How does a binder grip a surface made of loops, where acidic side chains and exposed backbone surround only a little hydrophobic area? Water already satisfies the polar groups, so whatever covers them must offer suitable partners in return. That is the problem facing a nanobody at this site on UDP-N-acetylglucosamine diphosphorylase.

Target: MKYSEYQEKESERKRIAIAHLENGVDFADISSVYIDETVQIGAGTFIGPCVTLEGDTVIGANAKIYQNTRIRDSVIGDGVEIQSSVVLESSIGEESRIGPFAYVRPGSEIGRNCKIGDFVEVKNSTFGDGSKSAHLTYIGDSDIGEDVNLGCGVVFVNYDGTHKFRSTIGDGVFIGCNSNIISPVRIDDGAYVAAGSTITQDIPEDALGVARAKQKNIEGWATRRGLYNKKKKQLQKTEVHGGEEQ

Starting nanobody: EVQLVESGGGVVQPGGSLRLSCAASGFDFRTLKYYWYRQAAGIERELIASISVHNRIKYVDSVKGRFTISRDNSENTMYLQMNSLRAEDTGLYYCASSDVLKSGGPKPDDFYWGQGTLVTVSS

A model of the two together, with the target as the first chain:
Amino acid sequence: MKYSEYQEKESERKRIAIAHLENGVDFADISSVYIDETVQIGAGTFIGPCVTLEGDTVIGANAKIYQNTRIRDSVIGDGVEIQSSVVLESSIGEESRIGPFAYVRPGSEIGRNCKIGDFVEVKNSTFGDGSKSAHLTYIGDSDIGEDVNLGCGVVFVNYDGTHKFRSTIGDGVFIGCNSNIISPVRIDDGAYVAAGSTITQDIPEDALGVARAKQKNIEGWATRRGLYNKKKKQLQKTEVHGGEEQ
Amino acid sequence: EVQLVESGGGVVQPGGSLRLSCAASGFDFRTLKYYWYRQAAGIERELIASISVHNRIKYVDSVKGRFTISRDNSENTMYLQMNSLRAEDTGLYYCASSDVLKSGGPKPDDFYWGQGTLVTVSS
């Protein structure tokens, strides 16, 4: 690409960003944003540095799109906050908070007042109003109801090596941390999943699903095998030291 | 001003077909989710189908396999193809929409509604 062609693209990039500024969009750094001409942005929205907005994206009023965010072909509701995340071909309802480092993949519908936190991936899924997934979770091919809480490290296992399957999670469900949901399953309203469970069966309304080993403590095990080393005593058995020998 | 106008209702025999249309105006089409509701006499309106901004489609069990919802972005129009109609499908059919930008959730109180189109299935 010739430098003159680069300069023309830079002038067009600036023109588009300045038009949004004149329409009430606030920018931290116009020199670092890339906004396609097809994009619409509501007044009062803030755009951080190094933001890329692509295709048929519509962003509502008073949103906050923080640095290093990419949004393509998506609808972002009023008052949404997005931090350093990627949102593709999806919708996010008003006042929801996304990121940092979230990945919202095509076909996702995130409701209003939701939380999609750090290192959460959402794919081809619905995530109902008021639901939260704060950390390290994969939500694939699932319909999640309202006011659901997904614990850290929950995984929707939607692929068995050959076919993809879909799960349904009712309203008010709580899924404990590091649980695996082996799709397809239906977890009905108000159910609970105990942390660390691998769920392979439907869970009825208001029930507790528990699918983990019973804990056993084997006392003294590490000491008997000579594996435990305690860093606590000086080799000098001096005047003031009164401690254990290891 | 936001308006939804249904059409395509009528009288049909059991086993027949109808195609309902919902024309939208006054919207940014890119931000709409559409719904079909129906209301039989003396009963509350029931949701029967929806289609999201990205064409995610849902149906209630009673219409799955018989009804098909679709949207045509170039015409700002949503459709409901109804096949294998039964007497219990008789009712007033409403188009509804919610605008993702405007905090309209899936709850009817926040929807824009059409006037309804009557479908009668009788011998």

All structures here are predicted, and every binding outcome is computed from them rather than measured. Numbering runs sequentially along each chain, without an antibody scheme. Each variant is built on the running best, initially the starting nanobody.

## Variant 1: Arg30 to Lys, Leu101 to Val

In the binder's CDR1, Arg30 forms a salt bridge with target Asp56, hydrogen-bonds to the Thr38 backbone and rests against Gln40 and Val58. In CDR3, Leu101 touches target Val58 and shares a backbone hydrogen bond with Asp78.

The variant scores below the running best. The nanobody docks differently, with Lys30 lacking a steady partner and Val101 against target Pro204. Although conservative, both swaps shorten a side chain, which may put the original partners out of reach.

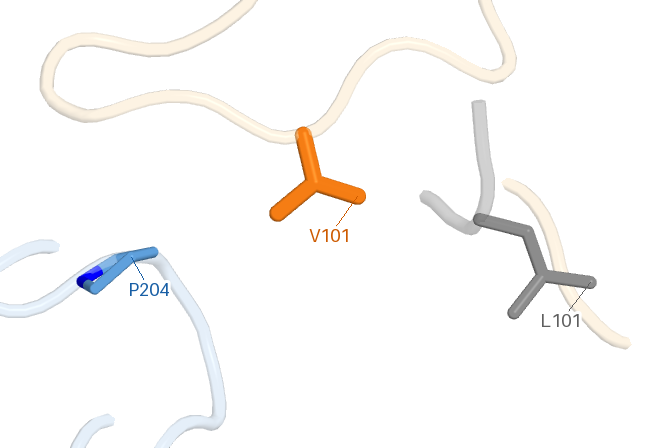
Leu101 to Val near target Pro204, with the old binder laid onto the new pose (old side chain gray, new orange, target blue). In every panel, a dashed line is a polar contact in that particular model; the text goes by what most predictions agree on, which may be fewer bonds.

## Variant 2: Arg30 to Ile, Arg56 to Glu

Binder Arg30 pairs with target Asp56. Arg56, in CDR2, hydrogen-bonds to target Asn124 and touches Thr126, but sits near the like-charged Arg166.

This pair is predicted to bind far more weakly, and no reliable pose emerges. Losing both arginines' polar contacts probably outweighs any relief of repulsion.

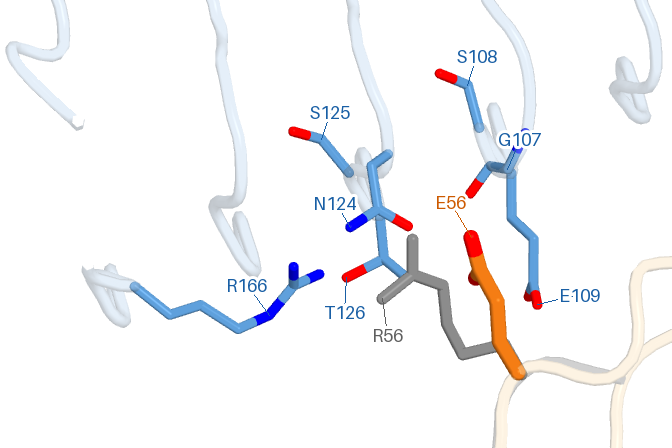
Arg56 to Glu, laid onto the earlier pose near target Glu109, Asn124, Thr126 and Arg166.

## Variant 3: Ser103 to Leu

Ser103, in the binder's CDR3, only grazes target Glu94 and Arg112.

The swap is predicted to be very harmful, leaving no convincing docked arrangement. A bulky hydrophobic group may fit poorly beside these charged residues. Even a position with little contact can restrict what goes there.

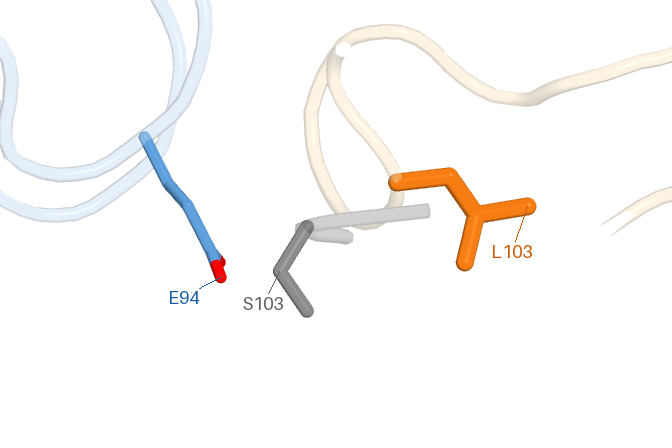
Ser103 to Leu beside target Glu94.

## Variant 4: His54 to Gly, Ser103 to Leu

The same leucine now accompanies a CDR2 swap. Binder His54 hydrogen-bonds to the backbone of target Asp73 and lies against Glu89 and Ser90.

The variant scores far below the running best and cannot be placed with confidence. Since Leu103 does this alone, the result says little about Gly54.

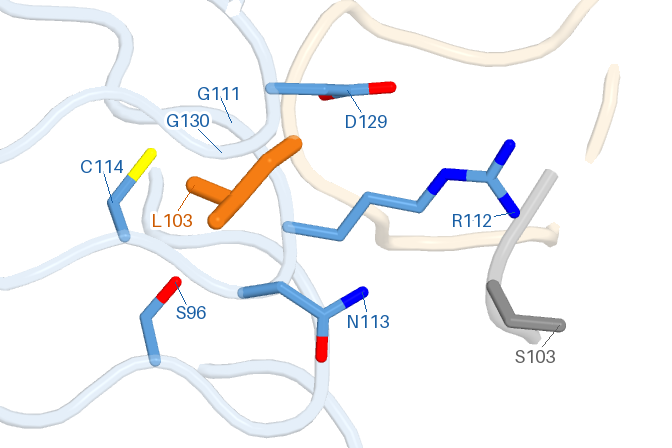
Ser103 to Leu, laid onto the earlier pose near target Arg112, Asn113 and Asp129.

## Variant 5: Asp28 to Asn, His54 to Ile

Asp28, in CDR1, just brushes target Gln40, while binder His54 bonds to the target's Asp73 backbone.

The variant is predicted to bind far more tightly and becomes the running best. Asn28 hydrogen-bonds to target Gln40, and Ile54 nestles against target Ser90, Gly107, Ser108 and Glu109. Elsewhere, binder Arg30 leaves Gln40 and gains a bond to the target's Asp56 backbone, while binder Arg56 and Leu101 reach target Glu109 and Gly60, respectively.

A neutral amide may suit this acidic site, and a branched aliphatic group may fit the loops better than a ring. Neither swap can claim the gain alone.

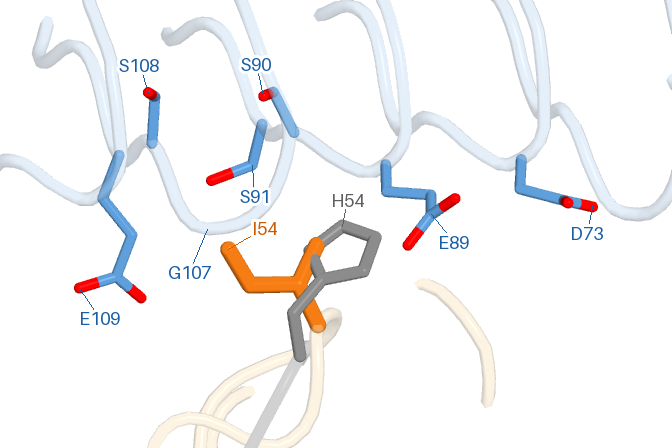
His54 to Ile among target Asp73, Ser90, Gly107, Ser108 and Glu109.

## Variant 6: Asn28 to Ser, Ile54 to Phe

Binder Asn28 bonds to target Gln40, and Ile54 spans target Ser90 and the Gly107 to Glu109 stretch.

Together the swaps score far below the running best. Ser28 hardly reaches Gln40, and Phe54 lies instead along target Asp73 to Val75 and Glu89 to Ser91. The ring's broader footprint apparently cannot replace the lost hydrogen bond and packing.

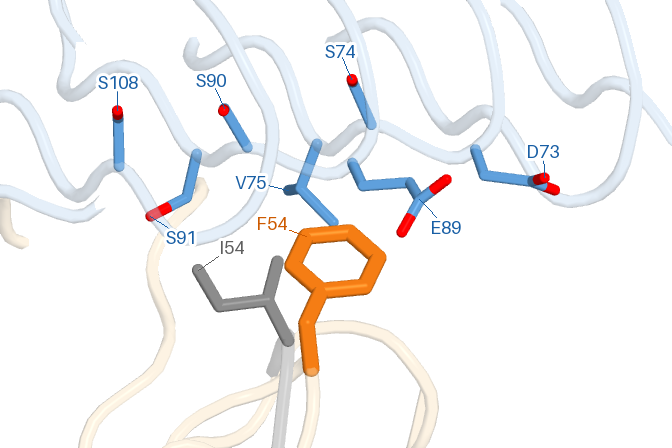
Ile54 to Phe beside target Asp73, Val75, Glu89 and Ser90.

## Variant 7: Leu101 to Phe, Lys107 to Thr

Binder Leu101 touches target Gly60 and bonds to the Asp78 backbone. Binder Lys107, also in CDR3, sits near the target's positive Arg112.

Predicted binding is weaker. Phe101 covers target Val58, Gly60 and Val75 to Gly77 but loses the backbone bond, and Thr107 has no lasting partner. Binder Thr31 and Val100 both lose target Val75, suggesting that the ring displaces its neighbours.

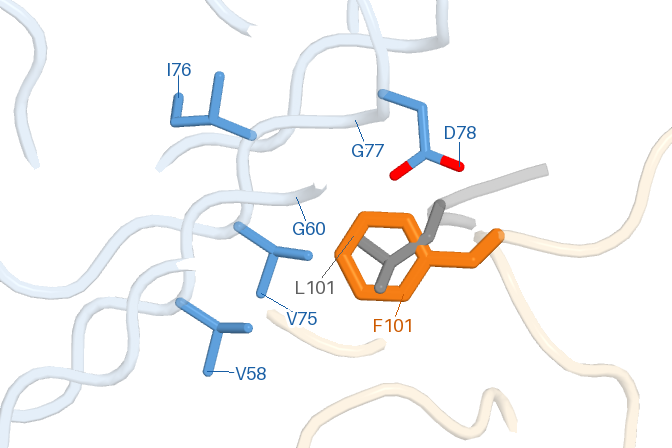
Leu101 to Phe near target Val58, Gly60, Val75 and Asp78.

## Variant 8: Thr31 to Trp, Leu101 to Tyr

Thr31, in CDR1, rests on target Val58 and Val75, close to where binder Leu101 meets target Gly60.

The combination is predicted to be very harmful, with no trustworthy pose. Two large aromatics probably overcrowd this small hydrophobic patch.

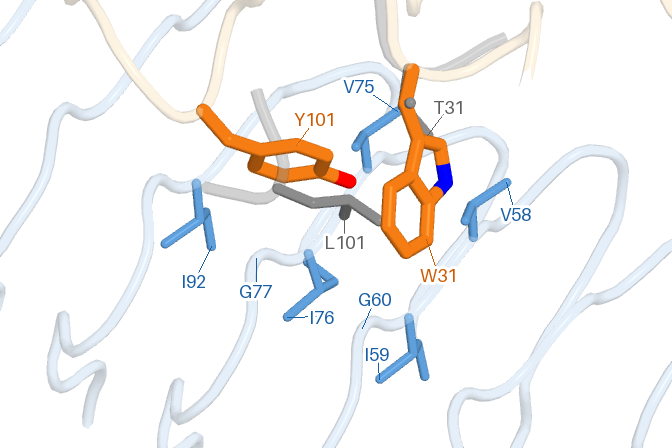
Thr31 to Trp and Leu101 to Tyr near target Val58, Gly60 and Val75.

## Variant 9: Asn28 to Tyr, Ile54 to Lys

These swaps replace the binder's amide at target Gln40 and its aliphatic contact with target Ser90 and Gly107 to Glu109.

The variant scores far below the running best, and its placement is uncertain. Tyrosine may be too large to mimic the amide, or lysine costly to bury despite the acids nearby.

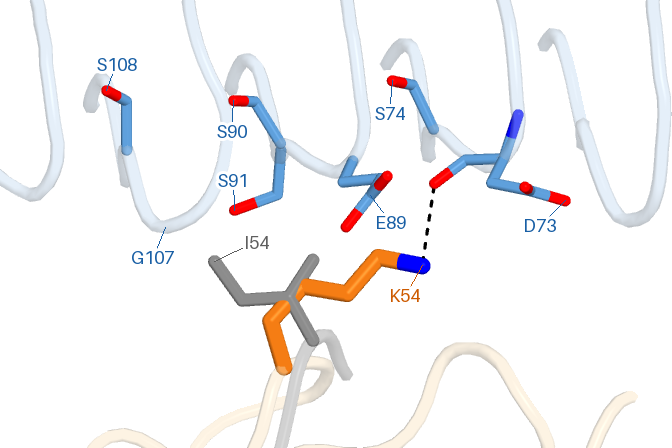
Ile54 to Lys near target Asp73, Glu89, Ser90 and Gly107.

## Variant 10: Ile54 to Phe

Binder Ile54, lying against target Ser90 and Gly107 to Glu109, now changes alone.

The swap is predicted to be harmful. Phe54 touches only target Glu89 and Ser90. Among other shifts, binder Arg30 loses its salt bridge to target Asp56, while binder Lys58 gains one to target Asp143. The ring seems to reseat the interface. The drop is smaller than in variant 6, suggesting that Asn28 also contributes.

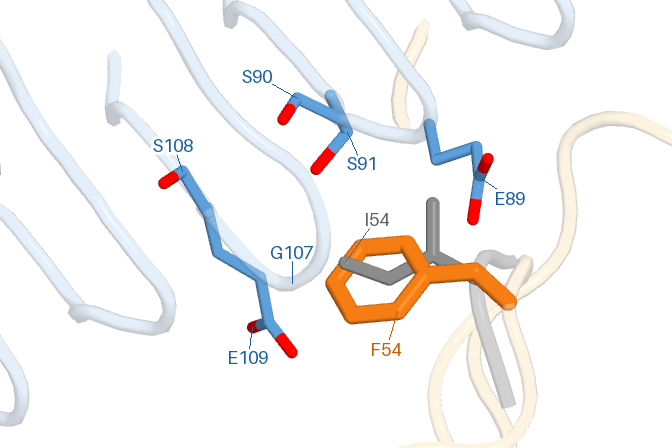
Ile54 to Phe with target Glu89, Ser90 and Gly107 to Glu109.

## Variant 11: Tyr34 to Met

Tyr34, in the binder's CDR1, makes no persistent contact with the target.

The variant scores above the running best, so Met34 is carried forward. Methionine has no steady target partner either, and binder Arg56 loses its bond to the target's Asn124 backbone. The contacts do not explain the gain.

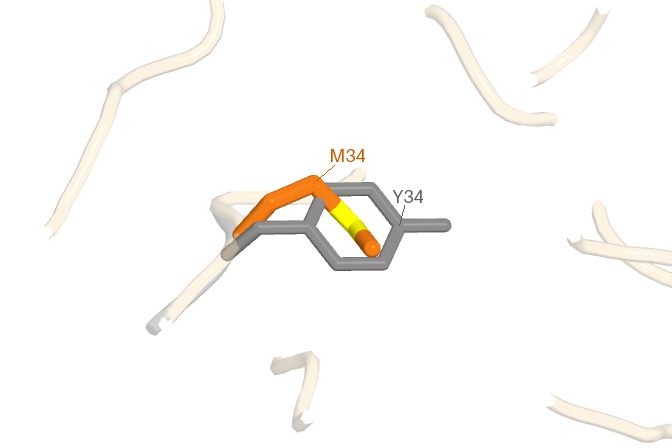
Tyr34 to Met, with no target residue close enough to draw.

## Variant 12: Asn55 to Gly, Ser103 to Gly

Asn55, in CDR2, has no stable target partner, and binder Ser103 only skims target Arg112.

The pair is predicted to bind more tightly, and both swaps are kept. Gly55 still makes no steady contact, but the Gly103 backbone hydrogen-bonds to target Glu94. Removing the side chain may allow a closer approach, consistent with leucine's poor showing here, although Gly55 could also contribute.

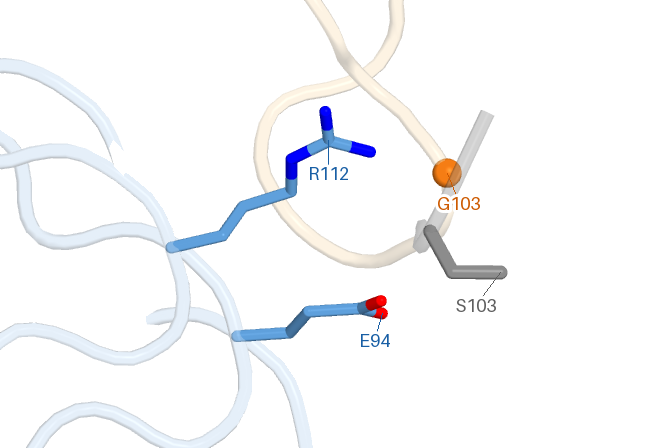
Ser103 to Gly beside target Glu94 and Arg112.

## Variant 13: Arg56 to Leu, Pro106 to Tyr

Binder Arg56 now hydrogen-bonds to target Asn124 and the Gly107 backbone and leans on Glu109 and Thr126, still near Arg166. Pro106, in CDR3, lightly brushes target Arg112, Asp129 and Glu146.

The variant scores below the running best. Leu56 touches only target Gly107, and Tyr106 scarcely meets Glu146. Binder Lys33 gains a salt bridge to target Glu109, but this may not repay the loss of arginine's bonds or proline's rigidity.

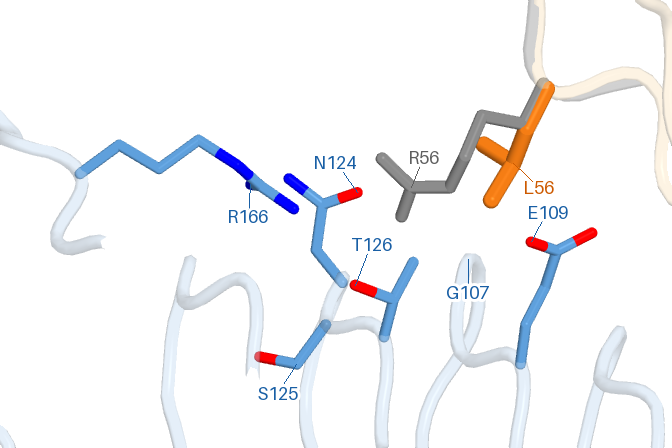
Arg56 to Leu near target Gly107, Glu109, Asn124 and Arg166.

## Variant 14: Gly104 to Glu

Gly104, in the binder's CDR3, makes glancing contact with target Arg112.

The swap is predicted to be harmful. Glu104 forms no salt bridge with Arg112, and the backbone bond of binder Gly103 switches from target Glu94 to Arg112. Adding a side chain probably reshapes the loop.

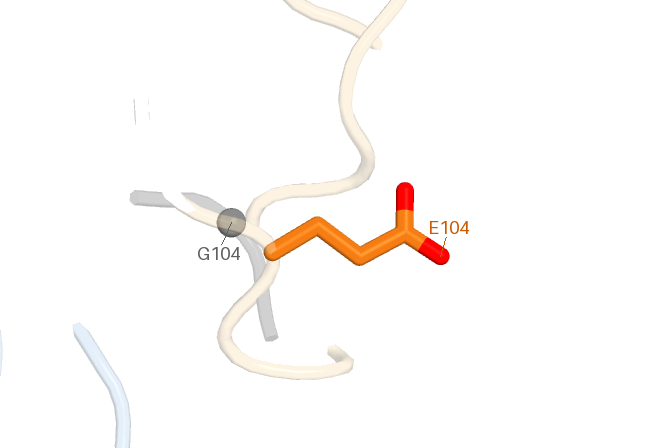
Gly104 to Glu, with no target residue within drawing range.

## Variant 15: Gly104 to Asp

A shorter acid now replaces the same binder glycine at the fringe of target Arg112.

This variant is also predicted to bind more weakly. Asp104 only grazes Arg112, and binder Gly103 makes the same change of partner. With both acids behaving alike, the likely cause is lost flexibility or added negative charge, rather than reach.

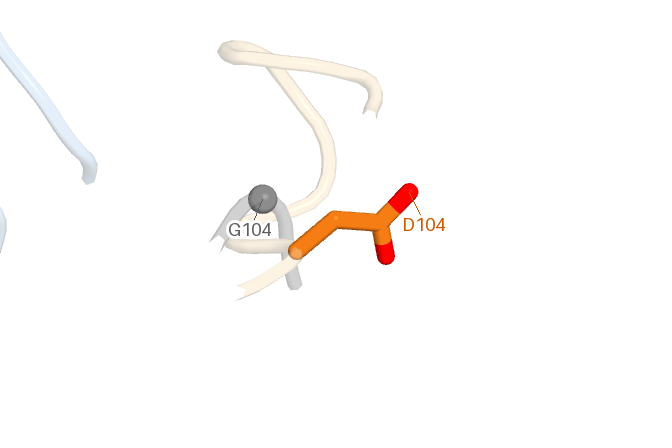
Gly104 to Asp, with no target residue near enough to show.

## What this target wants

Variant 12 is the overall best and is predicted to bind far more tightly than the start, with a confidently modelled interface. It carries Asp28 to Asn, Tyr34 to Met, His54 to Ile, Asn55 to Gly and Ser103 to Gly.

Final nanobody: EVQLVESGGGVVQPGGSLRLSCAASGFNFRTLKMYWYRQAAGIERELIASISVIGRIKYVDSVKGRFTISRDNSENTMYLQMNSLRAEDTGLYYCASSDVLKGGGPKPDDFYWGQGTLVTVSS

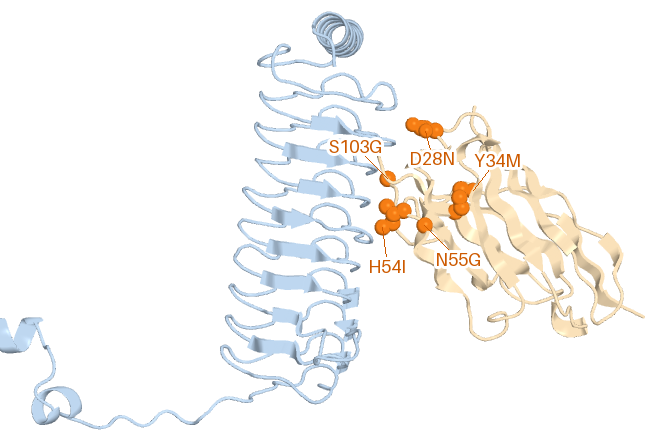
The final complex, with the target pale blue, the binder pale orange and side chains that differ from the start as orange spheres.

The predictions favor polar anchors around modest hydrophobic packing. The binder's anchors are a neutral amide at 28 for target Gln40, arginine at 30 for target Asp56, and arginine at 56 for target Gly107 and Asn124. Between them, binder Thr31, Val53, Val100 and Leu101 cover the target's Val58 and Val75 patch, and a branched aliphatic residue at 54 fits between target Ser90 and Gly107 to Glu109.

In CDR3, the models favor backbone hydrogen bonds from binder positions 101 and 103 to target Asp78 and Glu94, with glycine at 103 and 104. Met34 is predicted to be helpful without direct contact. The predictions argue against leucine at 103, acids at 104 and phenylalanine at 54. On the less direct evidence of paired swaps, they also discourage aromatics at 31 and 101 and the replacement of either anchoring arginine.